# Reading a Strand-and-Loop Surface: A Minibinder and a Nematode MSP Domain

The target is an MSP domain-containing protein from the nematode Angiostrongylus; the sequence shown may be a single domain of it. Its site joins strand residues, among them K32, Y41, G42, L44 and T61, to loop residues such as A13, N38, H39, E40 and P64. The surface mixes exposed carbon, open backbone and a few charges.

Target sequence: MKVEPGIVNFSTAGGKLNVVLRNEVGARVAFKVKCSNNHEYGILPIYGFIKVSETASLEITRLPGKPKEDKMVILWEEAKASSTEAKDAFTNPTNVQSITVPLIQSSS

The binder is an 80-residue helical minibinder, altered by small sets of substitutions. Each variant is compared with the template, the best design so far. Every structure and every binding outcome here is computed; none has been measured.

Starting binder sequence: LLLIIIIIILLLLIKKVKDEKLRKLLQEILYRLVENFYKKVEEKGKEPTEKEIKEFLEEAIEYLIQFIKNYKQKDYDFDE

Folding the sequences together gives this model.
């Protein structure tokens, strides 16, 4: 499971940026997204499935505001073939992996 | 001016939200969107057109809806 970009850089004017989740695992995955700062960031979707060798795009919206270092944590695990709801994989997690993506701001 | 009226209406609508955390979040969102729009107006050096104000309203509503949806989904897993 790879995340691109590995660091999300917003301007102080905010905006919308996409983060791509690449499923390089040999099976379908379920994912969940957590954020350290729900006052600054809106993330959609926060649950989903990614088929083998496919990608998912997260739309991350940051409000205009002061620089603050935050992070997004992407939880994922291999989905069972019968699974139809991604959130169910995270209600009682047993083999969940995590990837942390820094959310930073620069004036560029 | 039309922009000020829109901002007041949105503020009044947000004040009706019962959830204090959500209400404060939406207020902060609106303030920051207004600040960003004003910055764009300064860079342009002209008064905003009716079209630009309408686009701001549409964008503001979209941001507010996105953060409401995100807030409702994250209520159990916030701040990690």
């Amino acid at each position: 499971m790879k995340v691109e970009p590995g660091i999300v850089n917003f301007s102080t004017a905010g905006g919308k940026l996409n983060v791509v989740l690449r499923n390089e695992v040999g099976a379908r995955v379920a994912f969940k997204v957590k954020c350290s700062n729900n006052h600054e960031y809106g993330i959609l979707p926060i649950y989903g499935f990614i088929k083998v060798s496919e990608t998912a795009s997260l739309e991350i919206t940051r409000l205009p505001g002061k620089p603050k270092e935050d992070k997004m944590v992407i939880l994922w695990e291999e989905a069972k073939a019968s699974s139809t709801e991604a959130k169910d994989a995270f209600t009682n997690p047993t083999n969940v992996q995590s990837i942390t993506v820094p959310l930073i701001q620069s004036s560029s | 001016l039309l922009l000020i009226i829109i901002i007041i209406i949105l503020l009044l609508l947000i004040k009706k939200v019962k959830d204090e955390k959500l209400r404060k979040l939406l207020q902060e969102i609106l303030y920051r969107l207004v600040e960003n729009f004003y910055k764009k107006v300064e860079e342009k050096g002209k008064e905003p057109t009716e079209k630009e104000i309408k686009e701001f309203l549409e964008e503001a509503i979209e941001y507010l809806i996105q953060f409401i949806k995100n807030y409702k989904q994250k209520d159990y897993d916030f701040d990690e």

For this starting design, the model settles on no reliable placement against the target.

## 1. R32F and F67V

R32 sits on helix 2 and F67 on helix 3. With no reliable placement for the template, neither can be assigned a target contact. R32F exchanges a positive charge for an aromatic ring; F67V trims a ring to a small branched side chain.

R32F and F67V vs. the template (predicted binding): advantage to the template, which stays unchanged. The variant has no dependable placement either, so contacts cannot explain the result.

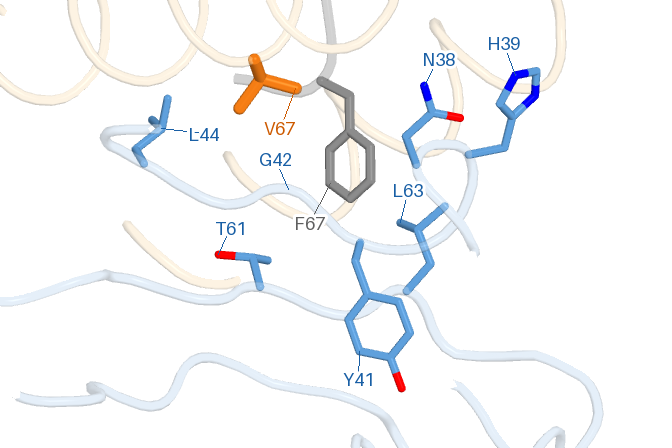
F67V in close-up, with the old side chain gray, the new one orange, and target residues N38, H39, Y41, G42, L44, T61 and L63 blue. Only one of the repeated predictions is pictured each time, with dashes for its possible hydrogen bonds; the text goes by what most predictions agree on, which may be fewer bonds.

## 2. I29V and N36R

Both positions lie on helix 2, and their contacts in the template are unknown. I29V shortens a hydrophobic side chain slightly, while N36R replaces a neutral amide with a long, positively charged one.

Given I29V and N36R, the variant is expected to surpass the template in binding the target. Both substitutions are carried forward. A dependable placement now appears: V29 lies against the target's L63, and R36 rests on A13 and P64 while hydrogen-bonding to the backbone of A13. Arginine's length and polarity plausibly suit that loop, though the two changes are not separated.

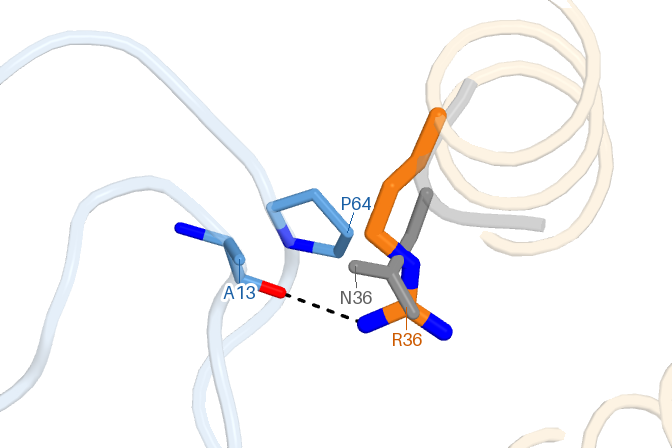
N36R beside target residues A13 and P64.

## 3. V29L, F67K and N70Y

In the template, V29 on helix 2 meets L63. On helix 3, F67 covers E40, Y41, G42, T61 and L63, and N70 sits on G42 and hydrogen-bonds to the backbone of I43. The substitutions lengthen V29, turn F67 into a charged lysine and enlarge N70 into tyrosine.

The binder is changed by V29L, F67K and N70Y. What follows for predicted binding is a large impairment, and the template stands. None of the three new residues has a reliable contact. Lysine cannot replace the aromatic surface of F67, a likely part of the loss, but the shares of the three changes remain unknown.

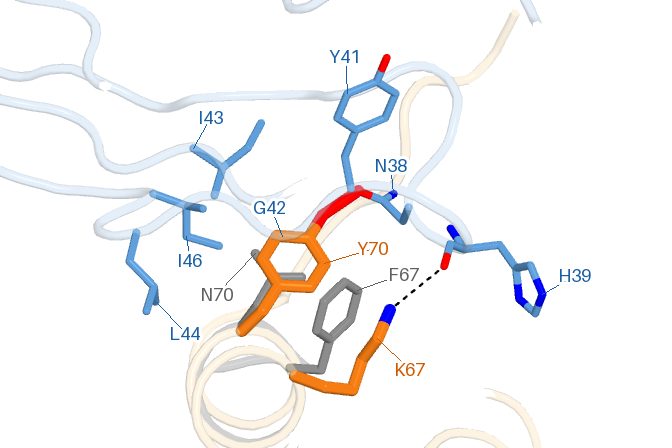
N70Y and F67K near target residues N38, H39, Y41, G42, I43, L44 and I46.

## 4. R36M, Y63L and D79G

R36 contacts A13 and P64 from helix 2, with its hydrogen bond to the A13 backbone. Y63, on helix 3, lies against T61 and L63. D79, in the C-terminal loop, has no lasting target contact. The changes remove a charge, an aromatic ring and an acidic side chain, respectively.

R36M, Y63L and D79G vs. the template (predicted binding): advantage to the template, which is kept. The variant's placement is unreliable, so no new contacts can be read. Leucine offers less surface than tyrosine to T61 and L63, which may contribute; the combination does not isolate it.

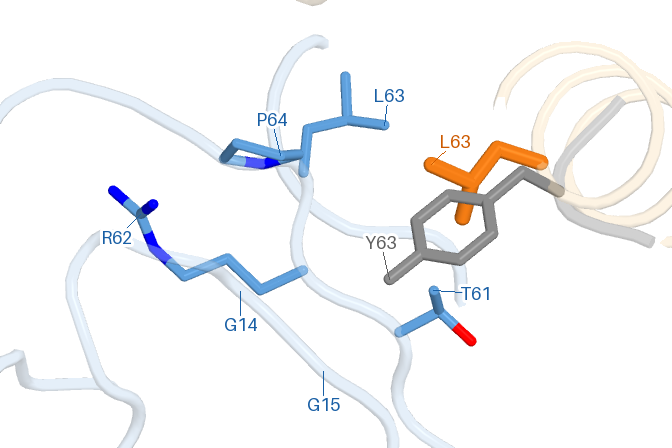
Y63L near target residues G14, G15, T61, R62, L63 and P64.

## 5. V29W, D79W and E80T

V29 again starts against L63. D79 has no steady partner, and E80, the last residue, only grazes S36. Two of the substitutions introduce large tryptophan rings; the third swaps glutamate for a smaller, neutral threonine.

Given V29W, D79W and E80T, the variant is expected to fall short of the template in binding the target. The template is retained. No trustworthy contacts emerge for the new residues. Tryptophan is far bulkier than valine, so crowding near L63 is a reasonable suspicion, though not one this combination can prove.

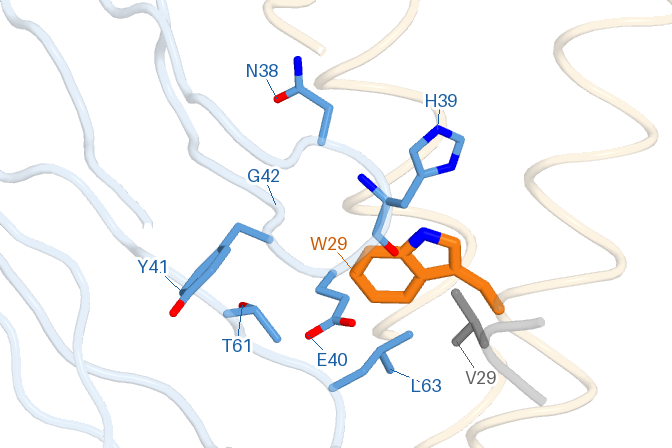
V29W near target residues N38, H39, E40, Y41, G42, T61 and L63.

## 6. K69D and E80D

K69, on helix 3, rests against the target's L44, while E80 grazes S36 from the terminal loop. K69D reverses a charge; E80D keeps the charge on a shorter side chain.

The binder is changed by K69D and E80D. What follows for predicted binding is no net effect, and the template remains. D69 still lies against L44, and D80 loses only a marginal contact. Contact with L44 apparently does not depend on the charge at position 69.

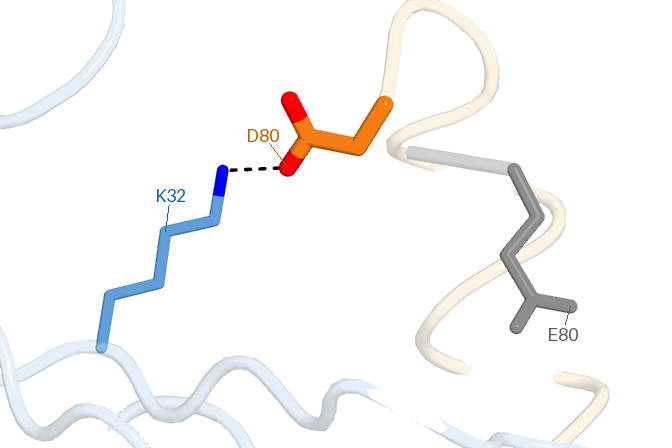
E80D near target residue K32, with the old binder laid onto the new pose.

## 7. D79P and E80D

Both residues belong to the C-terminal loop. D79 has no lasting contact and E80 only a glancing one with S36. D79P replaces an acid with a rigid, uncharged residue, and E80D shortens the final acid.

D79P and E80D vs. the template (predicted binding): a tie, with neither substitution carried forward. P79 now grazes C35, and D80 grazes S36 and N38. Such faint contacts probably contribute little.

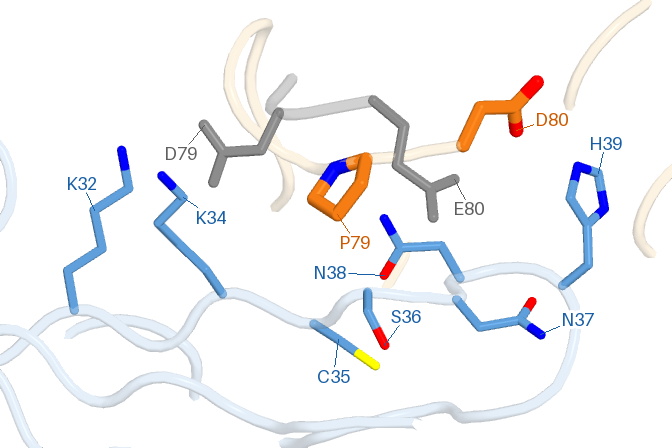
E80D and D79P near target residues K32, K34, C35, S36, N37, N38 and H39.

## 8. K74R and F78Y

K74, near the end of helix 3, lies against N38 and I46. F78, in the loop beyond it, has no steady contact. K74R preserves positive charge but changes its shape; F78Y adds a hydroxyl to an aromatic ring.

Given K74R and F78Y, the variant is expected to surpass the template in binding the target. Both substitutions enter the template. R74 keeps the same two neighbors and Y78 still lacks a steady partner, so the listed contacts do not explain the gain.

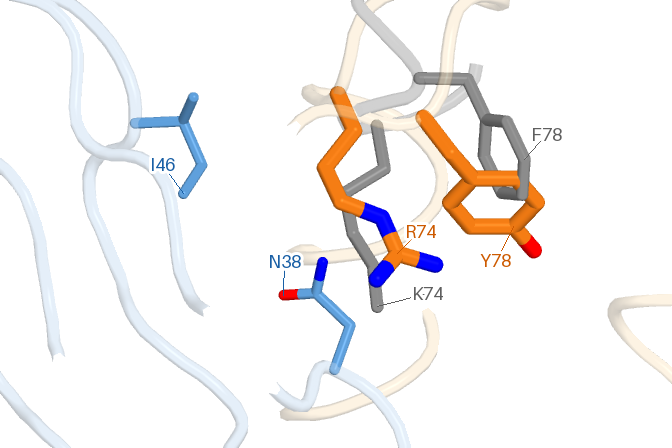
K74R and F78Y near target residues N38 and I46.

## 9. R36W and E80F

R36 holds its place against A13 and P64, with a hydrogen bond to the A13 backbone. In the current template E80 has no steady contact. Both substitutions exchange charge for a large aromatic side chain.

The binder is changed by R36W and E80F. What follows for predicted binding is no net effect, so the template stays. W36 covers T12, A13 and P64, and F80 reaches K34, C35, S36, K71 and V73. Elsewhere, E28 and R74 gain hydrogen bonds and L33 meets L63, while R32 leaves P64. Extra contact surface does not, by itself, improve the prediction.

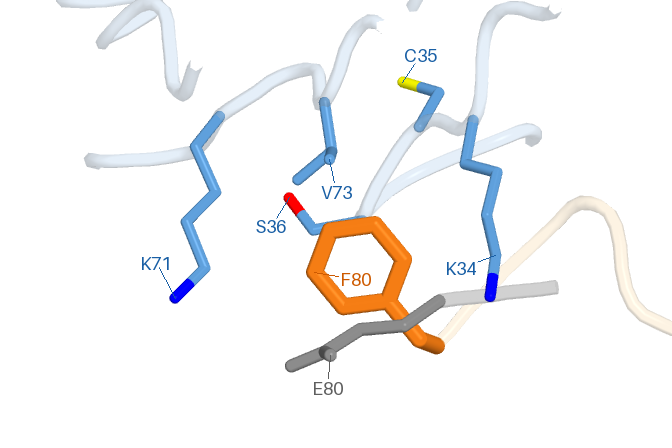
E80F near target residues K34, C35, S36, K71 and V73.

## 10. F67I and R74P

F67 spans E40, Y41, G42 and L63 from helix 3; R74, farther along, meets N38 and I46. F67I keeps the position hydrophobic but removes the ring, and R74P puts proline into a helix.

F67I and R74P vs. the template (predicted binding): a large advantage to the template, which is retained. Neither new residue has a reliable contact. Isoleucine lacks phenylalanine's flat aromatic surface, and proline fits poorly within helices. Either could be responsible.

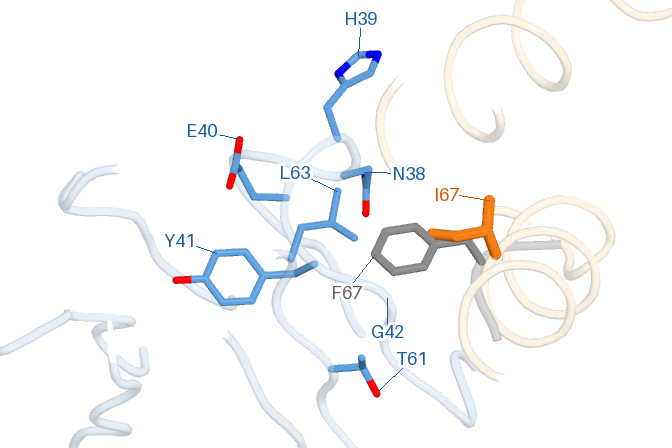
F67I near target residues N38, H39, E40, Y41, G42, T61 and L63, with the variant laid onto the earlier design's pose.

## 11. R36P and Q66V

R36 retains its A13 and P64 contacts. Q66, on helix 3, touches G42, L44 and T61 and hydrogen-bonds to both T61 and the backbone of G42. R36P removes a long charged side chain, and Q66V replaces a polar one with a compact hydrophobic one.

Given R36P and Q66V, the variant is expected to equal the template in binding the target. The template does not change. P36 only skims P64, V66 keeps G42 and L44 but loses the hydrogen bonds, and R32 leaves P64. Hydrophobic contact at position 66 may offset some of the lost polar interaction.

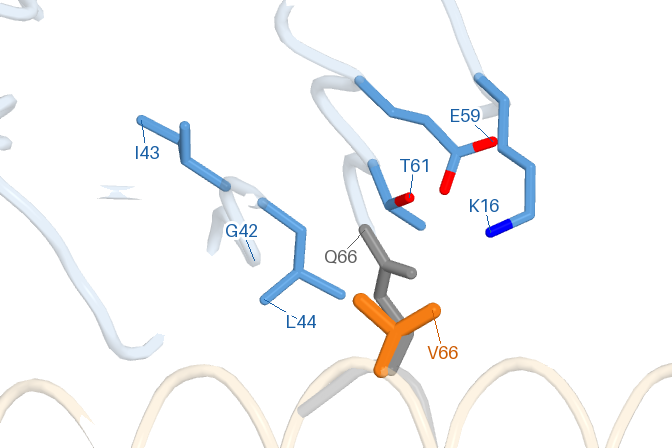
Q66V near target residues K16, G42, I43, L44, E59 and T61.

## 12. R32F, L33K and R74N

On helix 2, R32 forms a salt bridge with E40, touches L63 and P64, and hydrogen-bonds to the P64 backbone; its neighbor L33 also meets P64. R74 contacts N38 and I46 from helix 3. The substitutions turn R32 aromatic, give L33 a charge and shorten R74 to a neutral amide.

The binder is changed by R32F, L33K and R74N. What follows for predicted binding is a large impairment, and the template stands. No reliable contacts remain at these positions. Lysine places a charge where leucine had met proline, one plausible cost among three unseparated changes.

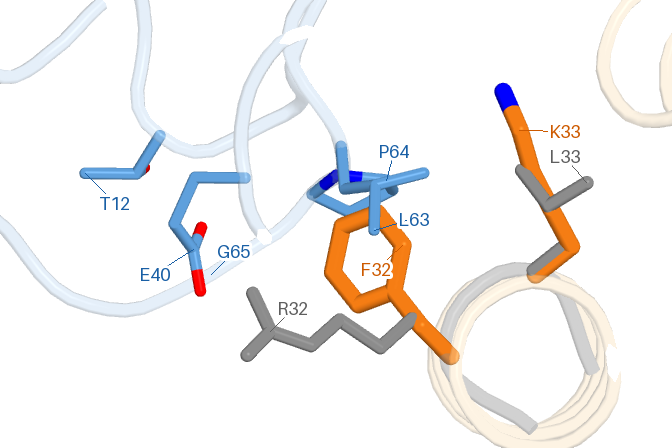
R32F and L33K near target residues T12, E40, L63, P64 and G65, with the variant laid onto the earlier design's pose.

## 13. Q66I and E80Q

Q66 combines contact with G42, L44 and T61 with hydrogen bonds to T61 and the G42 backbone. E80 has no steady partner. Q66I makes the first position hydrophobic; E80Q removes the terminal side chain's charge.

Q66I and E80Q vs. the template (predicted binding): advantage to the variant, which becomes the new template. I66 gives up the hydrogen bonds but still covers G42, L44 and T61. Q80 grazes K34, and Y78 now touches N38. A hydrophobic side chain seems suited to position 66, although E80Q accompanies it.

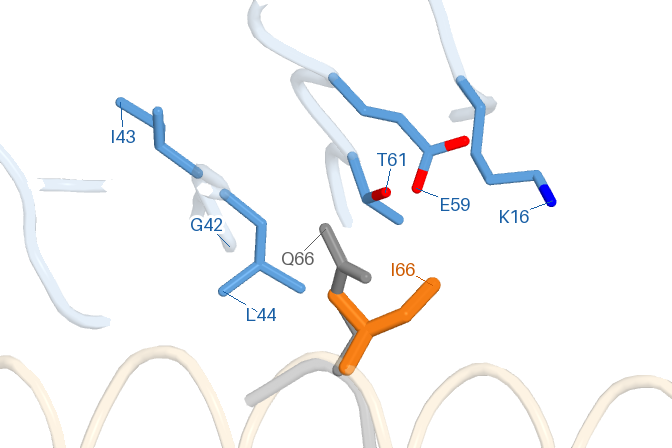
Q66I near target residues K16, G42, I43, L44, E59 and T61.

## 14. Y63F and N70D

Y63 lies against T61 and L63; N70 sits on G42 and hydrogen-bonds to the I43 backbone. Both are on helix 3. Y63F removes a hydroxyl, and N70D introduces a negative charge.

Given Y63F and N70D, the variant is expected to fall short of the template in binding the target. The template is kept. Both new residues preserve their predecessors' contacts. Elsewhere, R74 gains a hydrogen bond to N38, but D75 loses K32 and Y47, and Y78 leaves C35. These mixed shifts do not settle the cause.

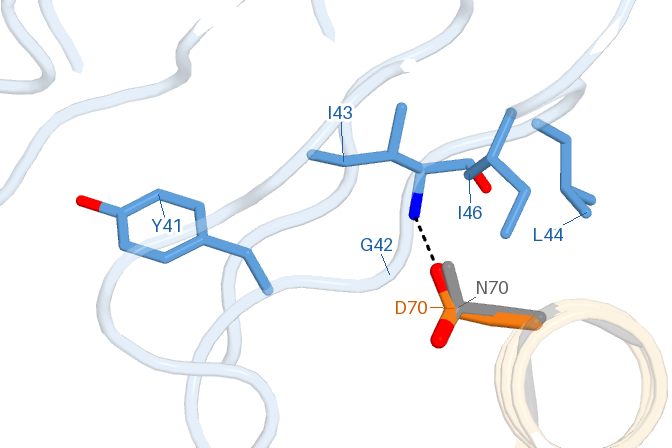
N70D near target residues Y41, G42, I43, L44 and I46.

## 15. I5R, N70S and D75G

I5, on helix 1, has no steady target contact. On helix 3, N70 meets G42 and the I43 backbone, while D75 forms a salt bridge with K32 and a hydrogen bond to Y47. I5R adds a charge, N70S shortens a polar side chain, and D75G removes an acidic one.

The binder is changed by I5R, N70S and D75G. What follows for predicted binding is enhancement, and all three substitutions are carried forward. S70 keeps its earlier contacts and adds L44; R74 gains a hydrogen bond to N38. R5 remains without a steady partner, G75 loses both of D75's interactions, and Y78 leaves C35. Small, polar serine appears compatible with its site, but the gain cannot be assigned to it.

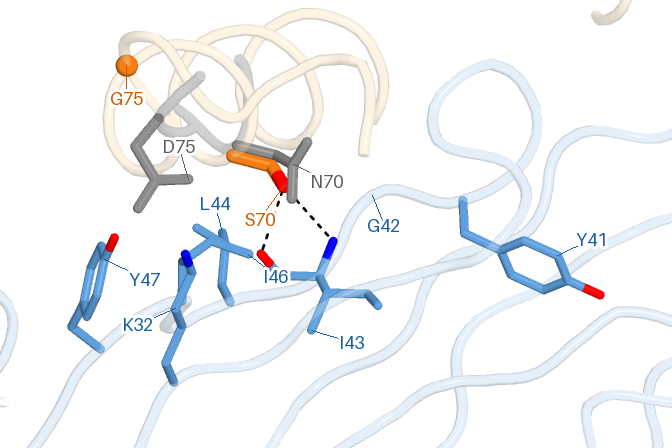
N70S and D75G near target residues K32, Y41, G42, I43, L44, I46 and Y47.

## 16. Y63L, R74V and D77N

Y63 covers T61 and L63. R74 touches N38 and I46 and hydrogen-bonds to N38. D77, in the loop after helix 3, forms a salt bridge with K32. The substitutions remove an aromatic ring, a positive charge and a negative charge, in that order.

Y63L, R74V and D77N vs. the template (predicted binding): a large advantage to the template, which remains in place. L63 and V74 make only faint contacts, and N77 has none that lasts. I66 also leaves G42 and T61, and S70 leaves L44. Neutral asparagine cannot maintain the salt bridge to K32, a likely but unisolated part of the loss.

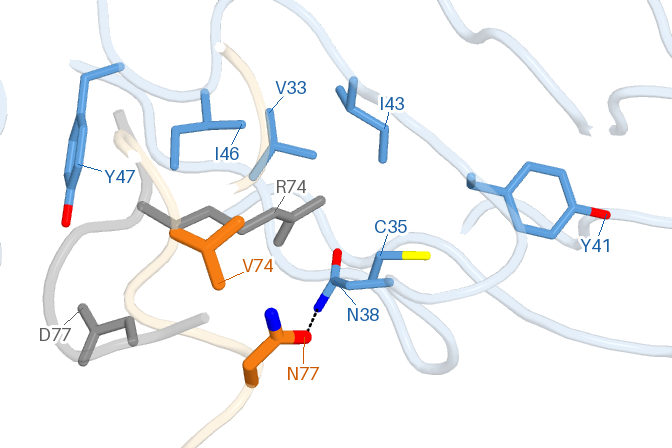
R74V and D77N near target residues V33, C35, N38, Y41, I43, I46 and Y47.

## 17. E28R, R32A and D79N

E28, on helix 2, has no steady contact. R32, one turn on, pairs with E40, touches L63 and P64, and hydrogen-bonds to the P64 backbone. D79 merely grazes N38 and H39. E28R reverses a charge, R32A cuts a long side chain to a methyl group, and D79N neutralizes an acid.

Given E28R, R32A and D79N, the variant is expected to surpass the template in binding the target. All three substitutions enter the template. R28 now forms a salt bridge with E40, touches H39 and hydrogen-bonds to its backbone. A32 keeps contact with L63, while N79 has no steady partner. Arginine's positive charge at position 28 complements E40, apparently taking over the pairing once made by R32.

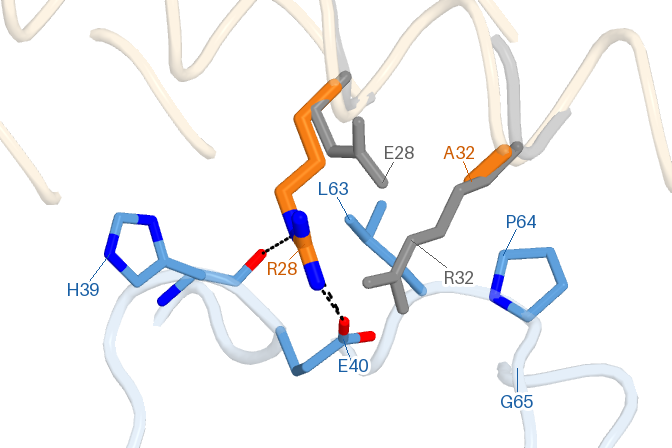
R32A and E28R near target residues H39, E40, L63, P64 and G65.

## 18. R36E and K40R

R36 meets A13 and P64 and hydrogen-bonds to the A13 backbone. K40, farther along helix 2, has no lasting contact. R36E reverses a charge; K40R retains one in a larger side chain.

The binder is changed by R36E and K40R. What follows for predicted binding is no net effect, and the template stays. E36 still rests on A13 and P64 but loses the hydrogen bond, while R40 grazes A13. The contact at position 36 seems not to require a positive charge.

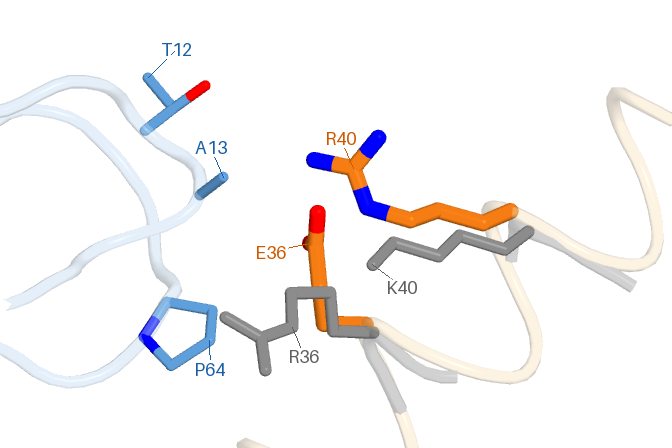
R36E and K40R near target residues T12, A13 and P64.

## 19. L25M and A32G

L25 lies against H39, and A32 against L63; both are on helix 2. L25M substitutes a more flexible hydrophobic side chain, and A32G removes the side chain altogether.

L25M and A32G vs. the template (predicted binding): advantage to the template, with neither substitution kept. M25 only grazes N38, and G32 only grazes P64. F67 gains T61, but R28 loses its hydrogen bond to the H39 backbone and I66 loses T61. Glycine has no side chain to offer L63, a plausible part of the loss.

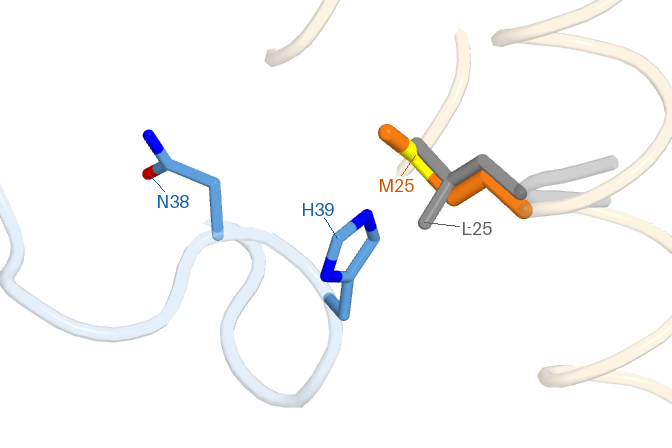
L25M near target residues N38 and H39.

## The resulting design

The best predicted design is the template formed by E28R, R32A and D79N on top of the earlier retained substitutions. Its predicted binding is far better than the starting design's, and its modelled interface is well defined.

Final binder sequence: LLLIRIIIILLLLIKKVKDEKLRKLLQRVLYALVERFYKKVEEKGKEPTEKEIKEFLEEAIEYLIIFIKSYKQRGYDYNQ

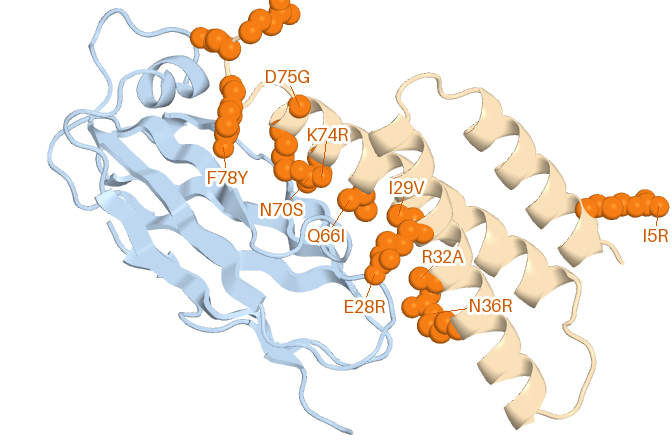
The whole final complex, with the target pale blue, the binder pale orange, and side chains that differ from the start shown as orange spheres.

## What this target wants from a binder

The predictions favor two neighboring helices that share the site. On helix 3, F67 is the broad aromatic contact over E40, Y41, G42 and L63; valine, lysine and isoleucine all appear in losing variants, though never alone. Y63 favors an aromatic ring with its hydroxyl, again with that doubt. Position 66 favors a hydrophobic side chain, with isoleucine in an improved variant and valine in a tied one. Position 70 suits small, polar serine, which reaches the I43 backbone; tyrosine and aspartate accompany losses. R74 is best left as arginine, since proline, asparagine and valine all occur in large losses.

On helix 2, the predictions favor arginine at 28 to pair with E40, compact valine at 29, alanine at 32 and leucine at 25 and 33. Larger side chains at 29, a charge at 33 and glycine at 32 are better avoided, although each was tested in company. Just past helix 3, D77 is worth keeping for its contacts with K32 and Y47.

Other positions are more forgiving. R36 contacts A13 and P64, yet tryptophan, proline and glutamate there all appear in ties. K69D is also neutral in its pairing, and several terminal-loop changes matter little. The predictions therefore favor protecting the hydrophobic center and its matched charges before adding surface at the edges.